# Nanobody substitutions at the surface of a STAS domain-containing protein

The target is a STAS domain-containing protein from Rhodobacterales.

Target sequence: MPDIHFHALGPGRARSGEDPLIPFLIGARHAPVTISARDVPRLDAHRLQVLLVAQRQWAADGAEFRLTDLSPGFRDGLERLGLDGDHFDGEVQA

Starting nanobody, numbered sequentially along the chain: DVQLQASGGGSVQAGGSLRLSCVASQNIDSFDVMGWYRQVPGSQRERVALILLGVTIYAGSVEGRFTISRDNAKNSIYLQMNNLKPEDSAVYYCRATDDLSYWGQGTQVTVSS

Computed backbone of the complex, before any changes:
Amino acid sequence: MPDIHFHALGPGRARSGEDPLIPFLIGARHAPVTISARDVPRLDAHRLQVLLVAQRQWAADGAEFRLTDLSPGFRDGLERLGLDGDHFDGEVQA
Amino acid sequence: DVQLQASGGGSVQAGGSLRLSCVASQNIDSFDVMGWYRQVPGSQRERVALILLGVTIYAGSVEGRFTISRDNAKNSIYLQMNNLKPEDSAVYYCRATDDLSYWGQGTQVTVSS
């Protein structure tokens, strides 16, 4: 779907410079976005921070925010960091 | 060896306030997440409030009434609990997480009607 903004998370946080997720989100503001976590074997707190802020902002904008392809390791990371493993499964529906 | 000490519990009447403190044995900058959980006998611990790198997360039942905060200089987090209700009565535990989870000993909060 050419009109859907899509971003694939890299395996880990970028070691130099800006996290590429941030400019993607800025550029996609107010549009539905899909972010794939397929390549993320273990979730770190900094990337979770960005994803949580984005989820809240898209919900406030009334736009769809989807996180997909969550591995068991990603979901274990959510629970290790204090969230339910299905936190992102319940996207905004209306 | 990470140690967390929770304090500030006590007995209050409904509508009252308490402030819980949790002091860590090491610099709290090293933790990804700190937060508060609570447990009544016979139930699982439930998440109350978390702070993840500055993002705060609250259970729906406490949102608007409780505020989590941190003070790096004192190696502490706090839970300001306002407008307390009898259902807030529980043992409150603090938790810190890096690659591992660490739990404090609990502090009892009792809210009487």

Every structure and effect described here comes from computational prediction, and none has been measured.

## Contacts from the three CDRs

The first design combines Asp32Val in CDR1, Ile57Tyr in CDR2 and Asp98Tyr in CDR3, and its predicted interaction is far weaker than that of the baseline, the best design so far. In the starting nanobody, Asp32 rests against target Ala45, Ile57 lies against target Leu83, and Asp98 hydrogen-bonds through its backbone to target Arg80. The variant has no reliably modelled position on the target. It loses two negative charges and gains two bulky rings at once, so no single substitution can be blamed.

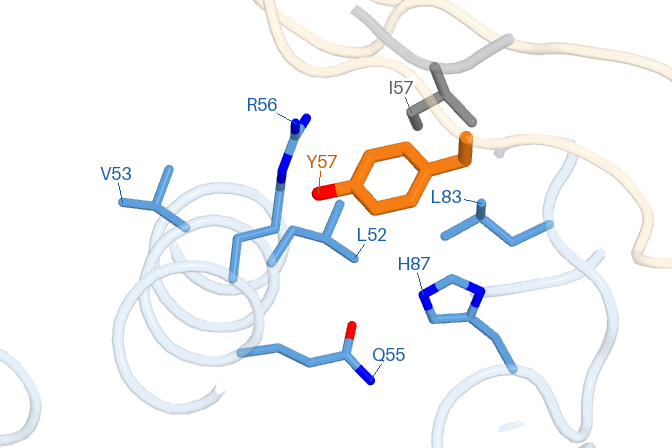
Ile57Tyr near target Leu52, Arg56, Leu83 and His87, with the old side chain in gray, the new one in orange and target residues in blue. In every panel, a dashed line is a polar contact in that particular model; the discussion ignores those that don't recur across predictions.

The Thr97Tyr variant, altered in CDR3, is predicted to be a much weaker binder than the baseline. The small, branched threonine sits against target Arg80, whereas with tyrosine no dependable complex emerges. A long, rigid aromatic side chain may be more than this site can accommodate.

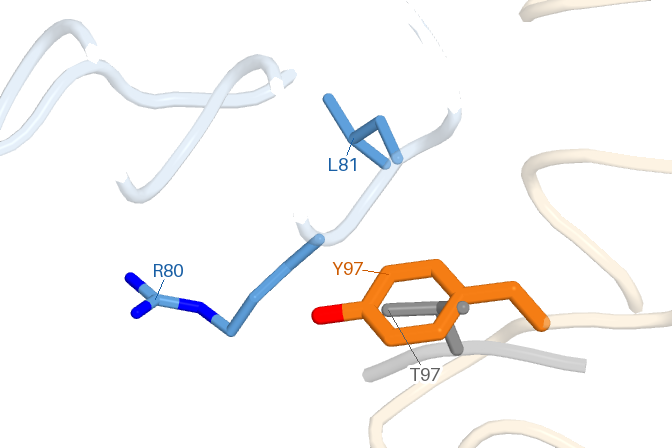
Thr97Tyr beside target Arg80 and Leu81.

For Val55Ala in CDR2, computed affinity is greatly diminished. Val55 makes a nonpolar contact with Leu52 on a target helix, and the alanine variant cannot be placed with confidence. Removing two methyl groups plausibly leaves the side chain too short to cover that leucine.

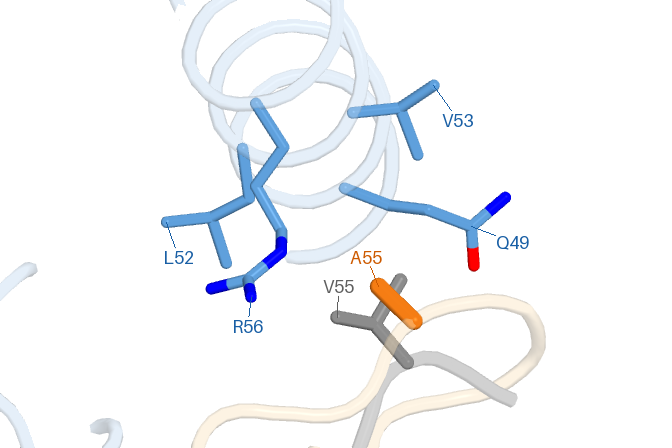
Val55Ala with target Gln49, Leu52, Val53 and Arg56.

Introduced into CDR3, Thr97Ile improves the predicted affinity. Where threonine touched target Arg80, isoleucine meets target Leu81. Framework Tyr37 also gains a hydrogen bond to the backbone of target Gly82, while binder Asp98 loses its backbone bond to Arg80. Isoleucine keeps the branching of threonine but replaces the hydroxyl with hydrocarbon, which probably suits a leucine neighbour without the bulk of tyrosine. Thr97Ile is carried into the new baseline.

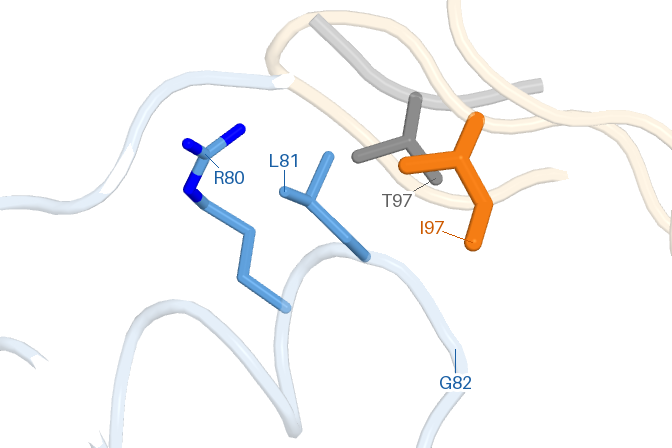
Thr97Ile with target Arg80, Leu81 and Gly82.

## CDR2 against the target helix and the Gly82 loop

With Leu50Pro in CDR2, the modelled interaction loses much of its strength. Leu50 lies against Gly82 in a target loop, where the absence of a side chain permits a close approach. The proline variant finds no convincing arrangement on the target. Proline has less reach than leucine and lacks a backbone amide hydrogen, so it may both remove the contact and disturb the binder strand.

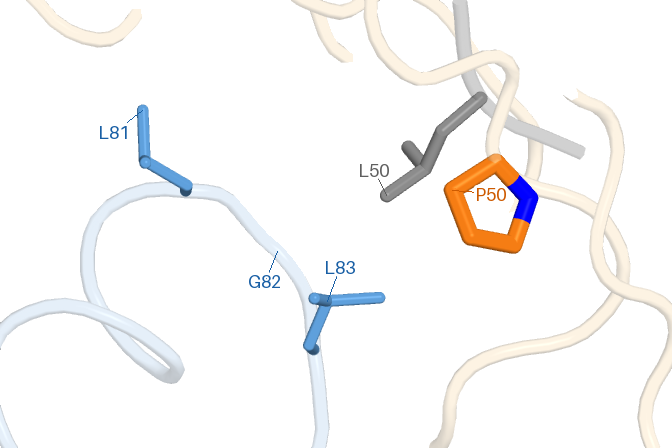
Leu50Pro facing target Leu81, Gly82 and Leu83.

The Leu52Ile variant, also in CDR2, is expected to bind about as well as the baseline. Binder Leu52 contacts target Leu48 and Gln49; isoleucine keeps Leu48 and exchanges Gln49 for Leu83, which binder Leu50 now touches as well. The two isomers appear to offer equivalent nonpolar surface, differently distributed. The substitution is not adopted at this stage.

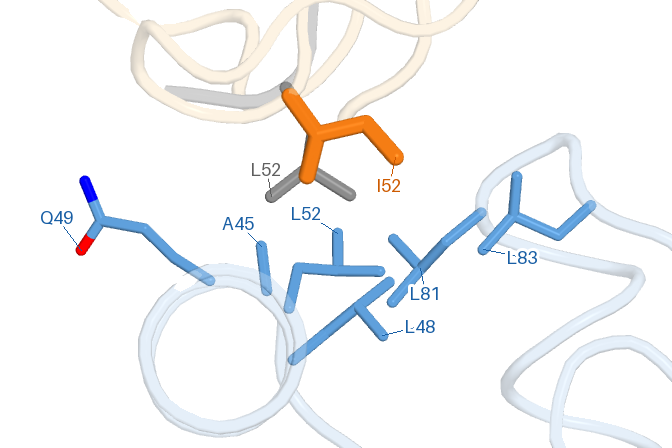
Binder Leu52Ile among target Leu48, Gln49, Leu52 and Leu83.

At the adjacent position, Leu53Ile lowers the predicted affinity. Binder Leu53 spreads across target Ala45, His46 and Gln49 and forms a backbone hydrogen bond to Gln49. Isoleucine retains that bond but loses all the packing, and a new backbone bond from binder Gly54 to Gln49 apparently does not compensate. Branching closer to the backbone seems to give the wrong shape for this stretch of helix, so Leu53 stays.

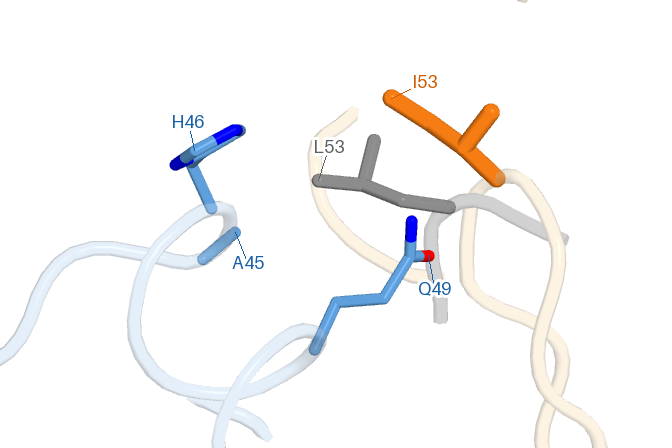
Leu53Ile against target Ala45, His46 and Gln49.

Placed in the same baseline, Leu50Ala sharply compromises the computed affinity. Leucine reaches target Gly82, but the alanine variant yields no trustworthy bound structure. Because alanine is readily tolerated in a strand, this result suggests that the leucine side chain itself matters, beyond any backbone strain caused by proline.

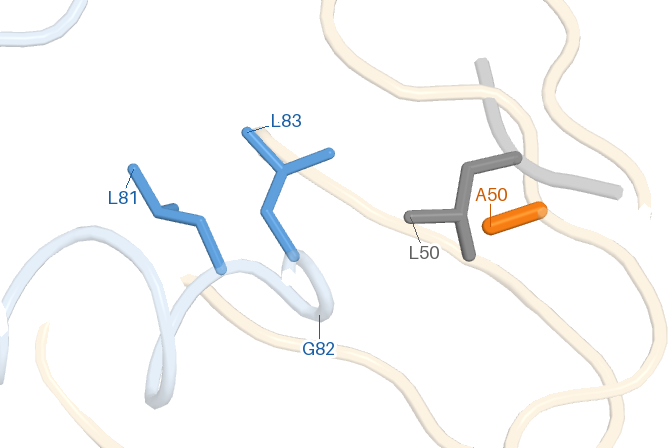
Leu50Ala opposite target Leu81, Gly82 and Leu83.

## Binder positions facing Ala45 and Gly82

The interaction made by the Asp32Gly variant is predicted to be far weaker than that of the baseline. Asp32 in CDR1 touches target Ala45, and with glycine the binding geometry becomes uncertain. Glycine removes the side chain and its charge and may loosen the loop. The one modest contact does not by itself explain so large a loss.

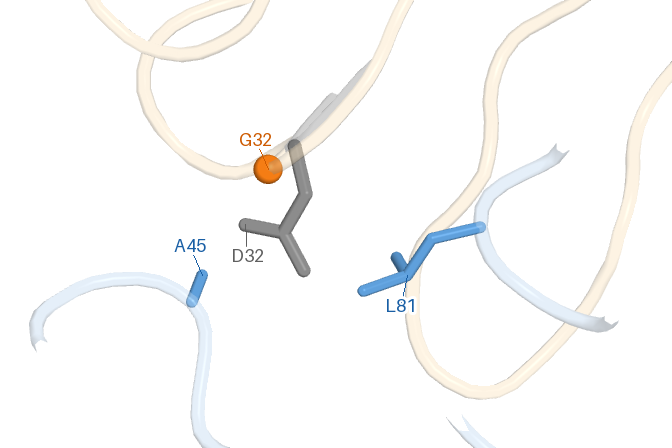
Asp32Gly near target Ala45 and Leu81.

The Leu50Arg variant is modelled as a much poorer binder. Leucine's contact with target Gly82 gives way to a complex that cannot be reliably defined. Arginine has ample length, but it would put a charge into a close contact flanked by target Leu81 and Leu83, where shedding its surrounding water is probably costly.

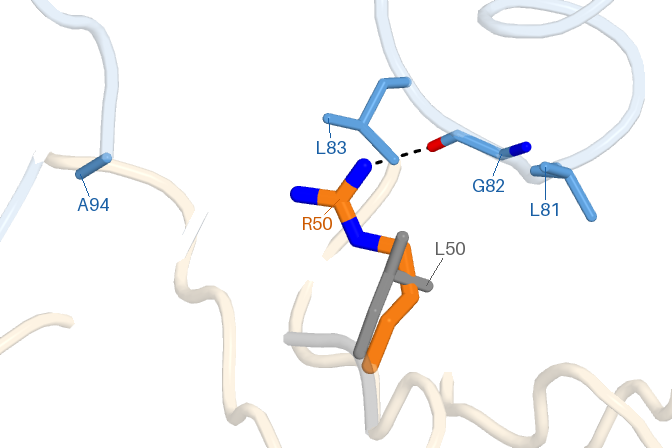
Leu50Arg with target Leu81, Gly82, Leu83 and Ala94.

For Leu50Phe, predicted affinity falls steeply. Phenylalanine preserves the nonpolar character of the residue facing target Gly82, yet this variant too lacks a credible docked position. Taken with proline, alanine and arginine, it suggests that the site selects for the size and shape of leucine as well as its hydrophobicity.

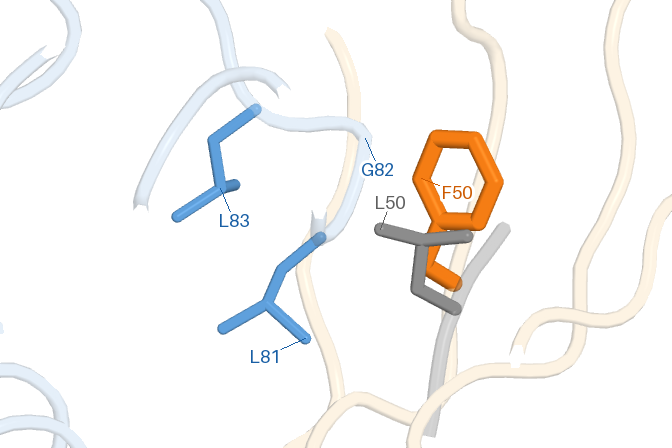
Leu50Phe beside target Leu81, Gly82 and Leu83.

Introduced into CDR1, Asp32Phe gives a severely reduced computed affinity. The aspartate lies against target Ala45, but no settled complex shows what the ring would touch. Since both removing and enlarging the side chain are unfavorable, the compact polar aspartate may help to shape the loop or supply a useful charge. The contacts do not distinguish these possibilities.

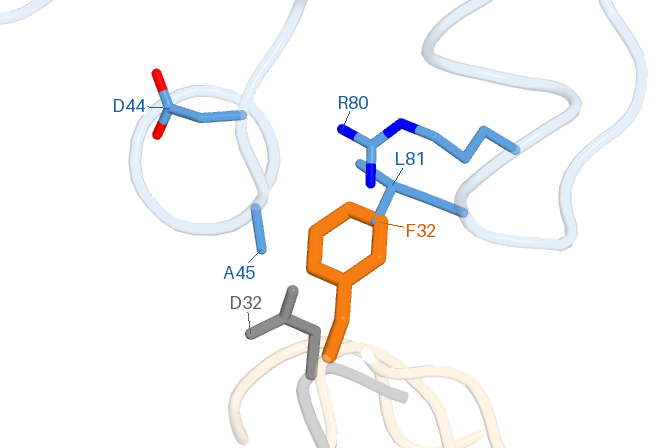
Asp32Phe, laid onto the earlier design's pose, with target Asp44, Ala45, Arg80 and Leu81.

## Binder positions around the target's leucines

With Ile57Val in CDR2, the predicted interaction gains strength over the baseline. In that baseline, Ile57 touches target Leu52 and Leu83; valine, one carbon smaller, keeps only Leu83. The contacts alone do not account for the gain, although a smaller branched residue might let the neighbouring side chains settle more comfortably. Ile57Val joins Thr97Ile in the baseline.

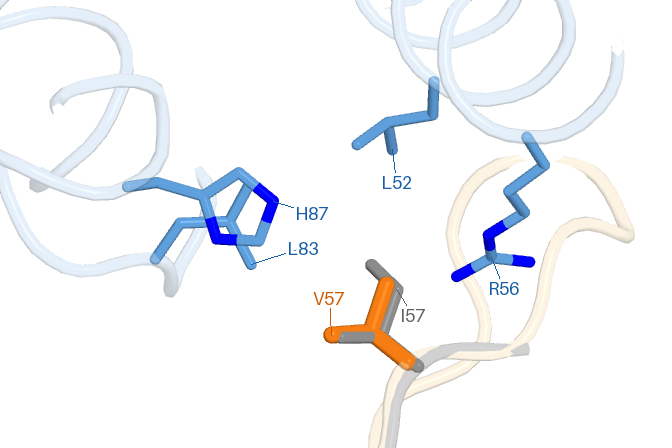
Ile57Val with target Leu52, Arg56, Leu83 and His87.

The Ile97Gly variant is expected to bind far more weakly than this baseline. Ile97 supplies the CDR3 contact with target Leu81, and without its side chain the nanobody has no well-defined placement. Glycine presumably leaves a gap and makes the loop more flexible. With tyrosine also disfavored, position 97 appears to need an intermediate size, and isoleucine serves better than threonine.

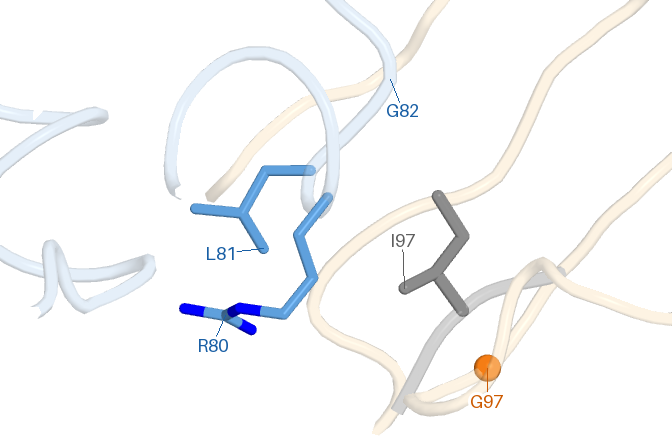
Ile97Gly, laid onto the earlier design's pose, near target Arg80, Leu81 and Gly82.

For Val55Gln, modelled affinity is heavily diminished. Binder Val55 here lies against target Gln49 and Leu52, whereas glutamine leaves both and touches target Val53. The longer, polar side chain thus finds a contact, but apparently a poor replacement. Together with the alanine result, this points to a need for compact nonpolar bulk against the target's Leu52.

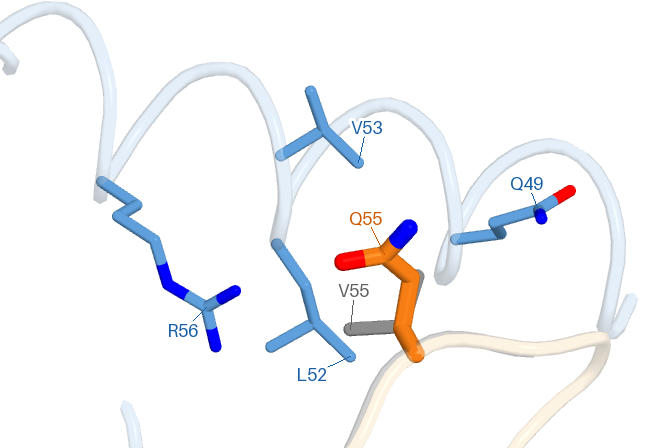
Val55Gln with target Gln49, Leu52, Val53 and Arg56.

Introduced together into CDR2, Leu52Ile, Gly54Arg and Thr56Arg improve the predicted affinity. Binder Ile52 again keeps target Leu48 and trades Gln49 for Leu83. Gly54 had no persistent contact, but Arg54 forms a backbone hydrogen bond to target Gln49. Binder Arg56 preserves the backbone bond that threonine made to the target's own Arg56. Meanwhile, binder Leu53 loses its backbone bond to Gln49, and Val57 no longer touches target Leu83.

Neither new arginine forms a salt bridge with the target, so charge pairing offers no evident explanation. Leu52Ile alone was neutral on an earlier baseline, which hints that the arginines or the combination matter, but no variant separates their effects. All three substitutions enter the baseline.

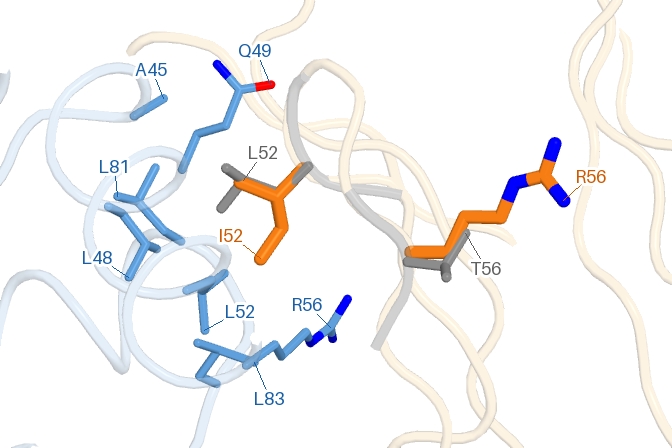
Binder Leu52Ile and Thr56Arg with target Leu48, Gln49, Leu52, Arg56 and Leu83.

With Ile52Thr, the computed interaction becomes far weaker than that of the baseline. Binder Ile52 touches both target Leu48 and Leu83, while the threonine variant gives no reliable bound arrangement. Threonine shares the branching of isoleucine but is smaller and carries a hydroxyl. Since leucine and isoleucine are both accepted, nonpolar bulk seems to be the requirement here.

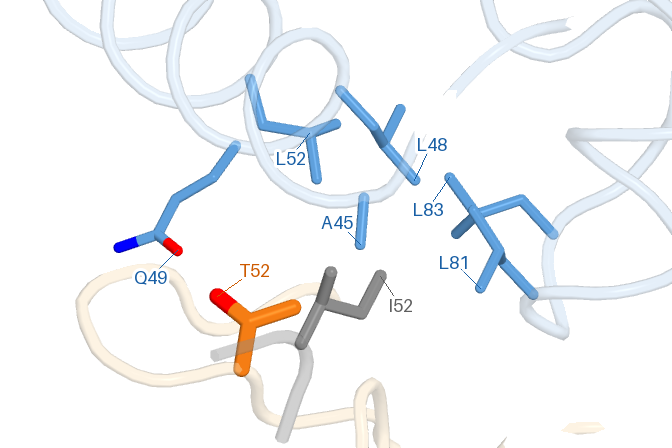
Binder Ile52Thr among target Leu48, Gln49, Leu52 and Leu83.

## What the target favors in a binder

The best design carries Leu52Ile, Gly54Arg, Thr56Arg, Ile57Val and Thr97Ile. It is predicted to bind far better than the starting nanobody, and its interface is modelled with confidence.

Best sequence: DVQLQASGGGSVQAGGSLRLSCVASQNIDSFDVMGWYRQVPGSQRERVALIILRVRVYAGSVEGRFTISRDNAKNSIYLQMNNLKPEDSAVYYCRAIDDLSYWGQGTQVTVSS

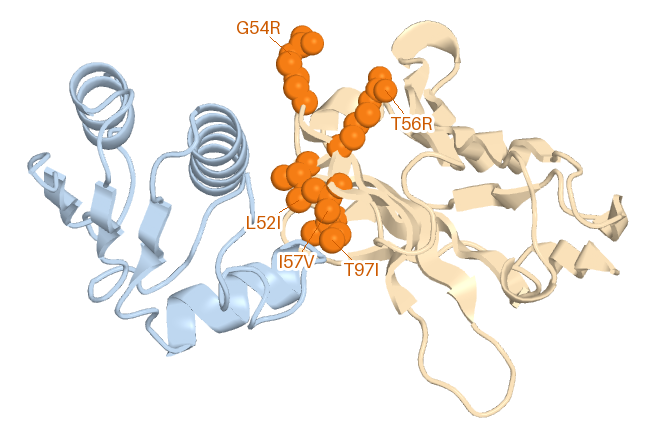
The whole final complex, with the target in pale blue, the binder in pale orange and the side chains that differ from the start as orange spheres.

The predictions favor closely fitted aliphatic side chains over the target's leucine-rich surface. In the binder, that means leucine at 50 against target Gly82 and Leu83, isoleucine or leucine at 52 against target Leu48, and leucine at 53 across target Ala45, His46 and Gln49. Valine is favored at 55 against target Gln49 and Leu52, and isoleucine at 97 against target Arg80 and Leu81. Valine is preferred to isoleucine at 57, although it makes no steady contact in the best design.

Polar contacts accompany this packing. Binder Tyr37 and Arg47 hydrogen-bond to the backbone of target Gly82, and salt bridges join binder Arg47 to target Asp84 and binder Asp99 to target Arg42. These residues were never varied, so their contribution is untested, as is that of binder Val33 against target Leu81. The arginines at binder positions 54 and 56 bond through their backbones and are supported only as part of a combination. Aspartate remains the favored residue at 32, beside target Ala45.

The predictions disfavor aromatic rings at binder positions 32, 50 and 97, and truncation to glycine or alanine at 32, 50, 55 and 97. They also weigh against proline or arginine at 50, threonine at 52 and glutamine at 55. Even an exchange of leucine for isoleucine is unfavorable at 53, so a nonpolar side chain must also match the shape of the surface it covers.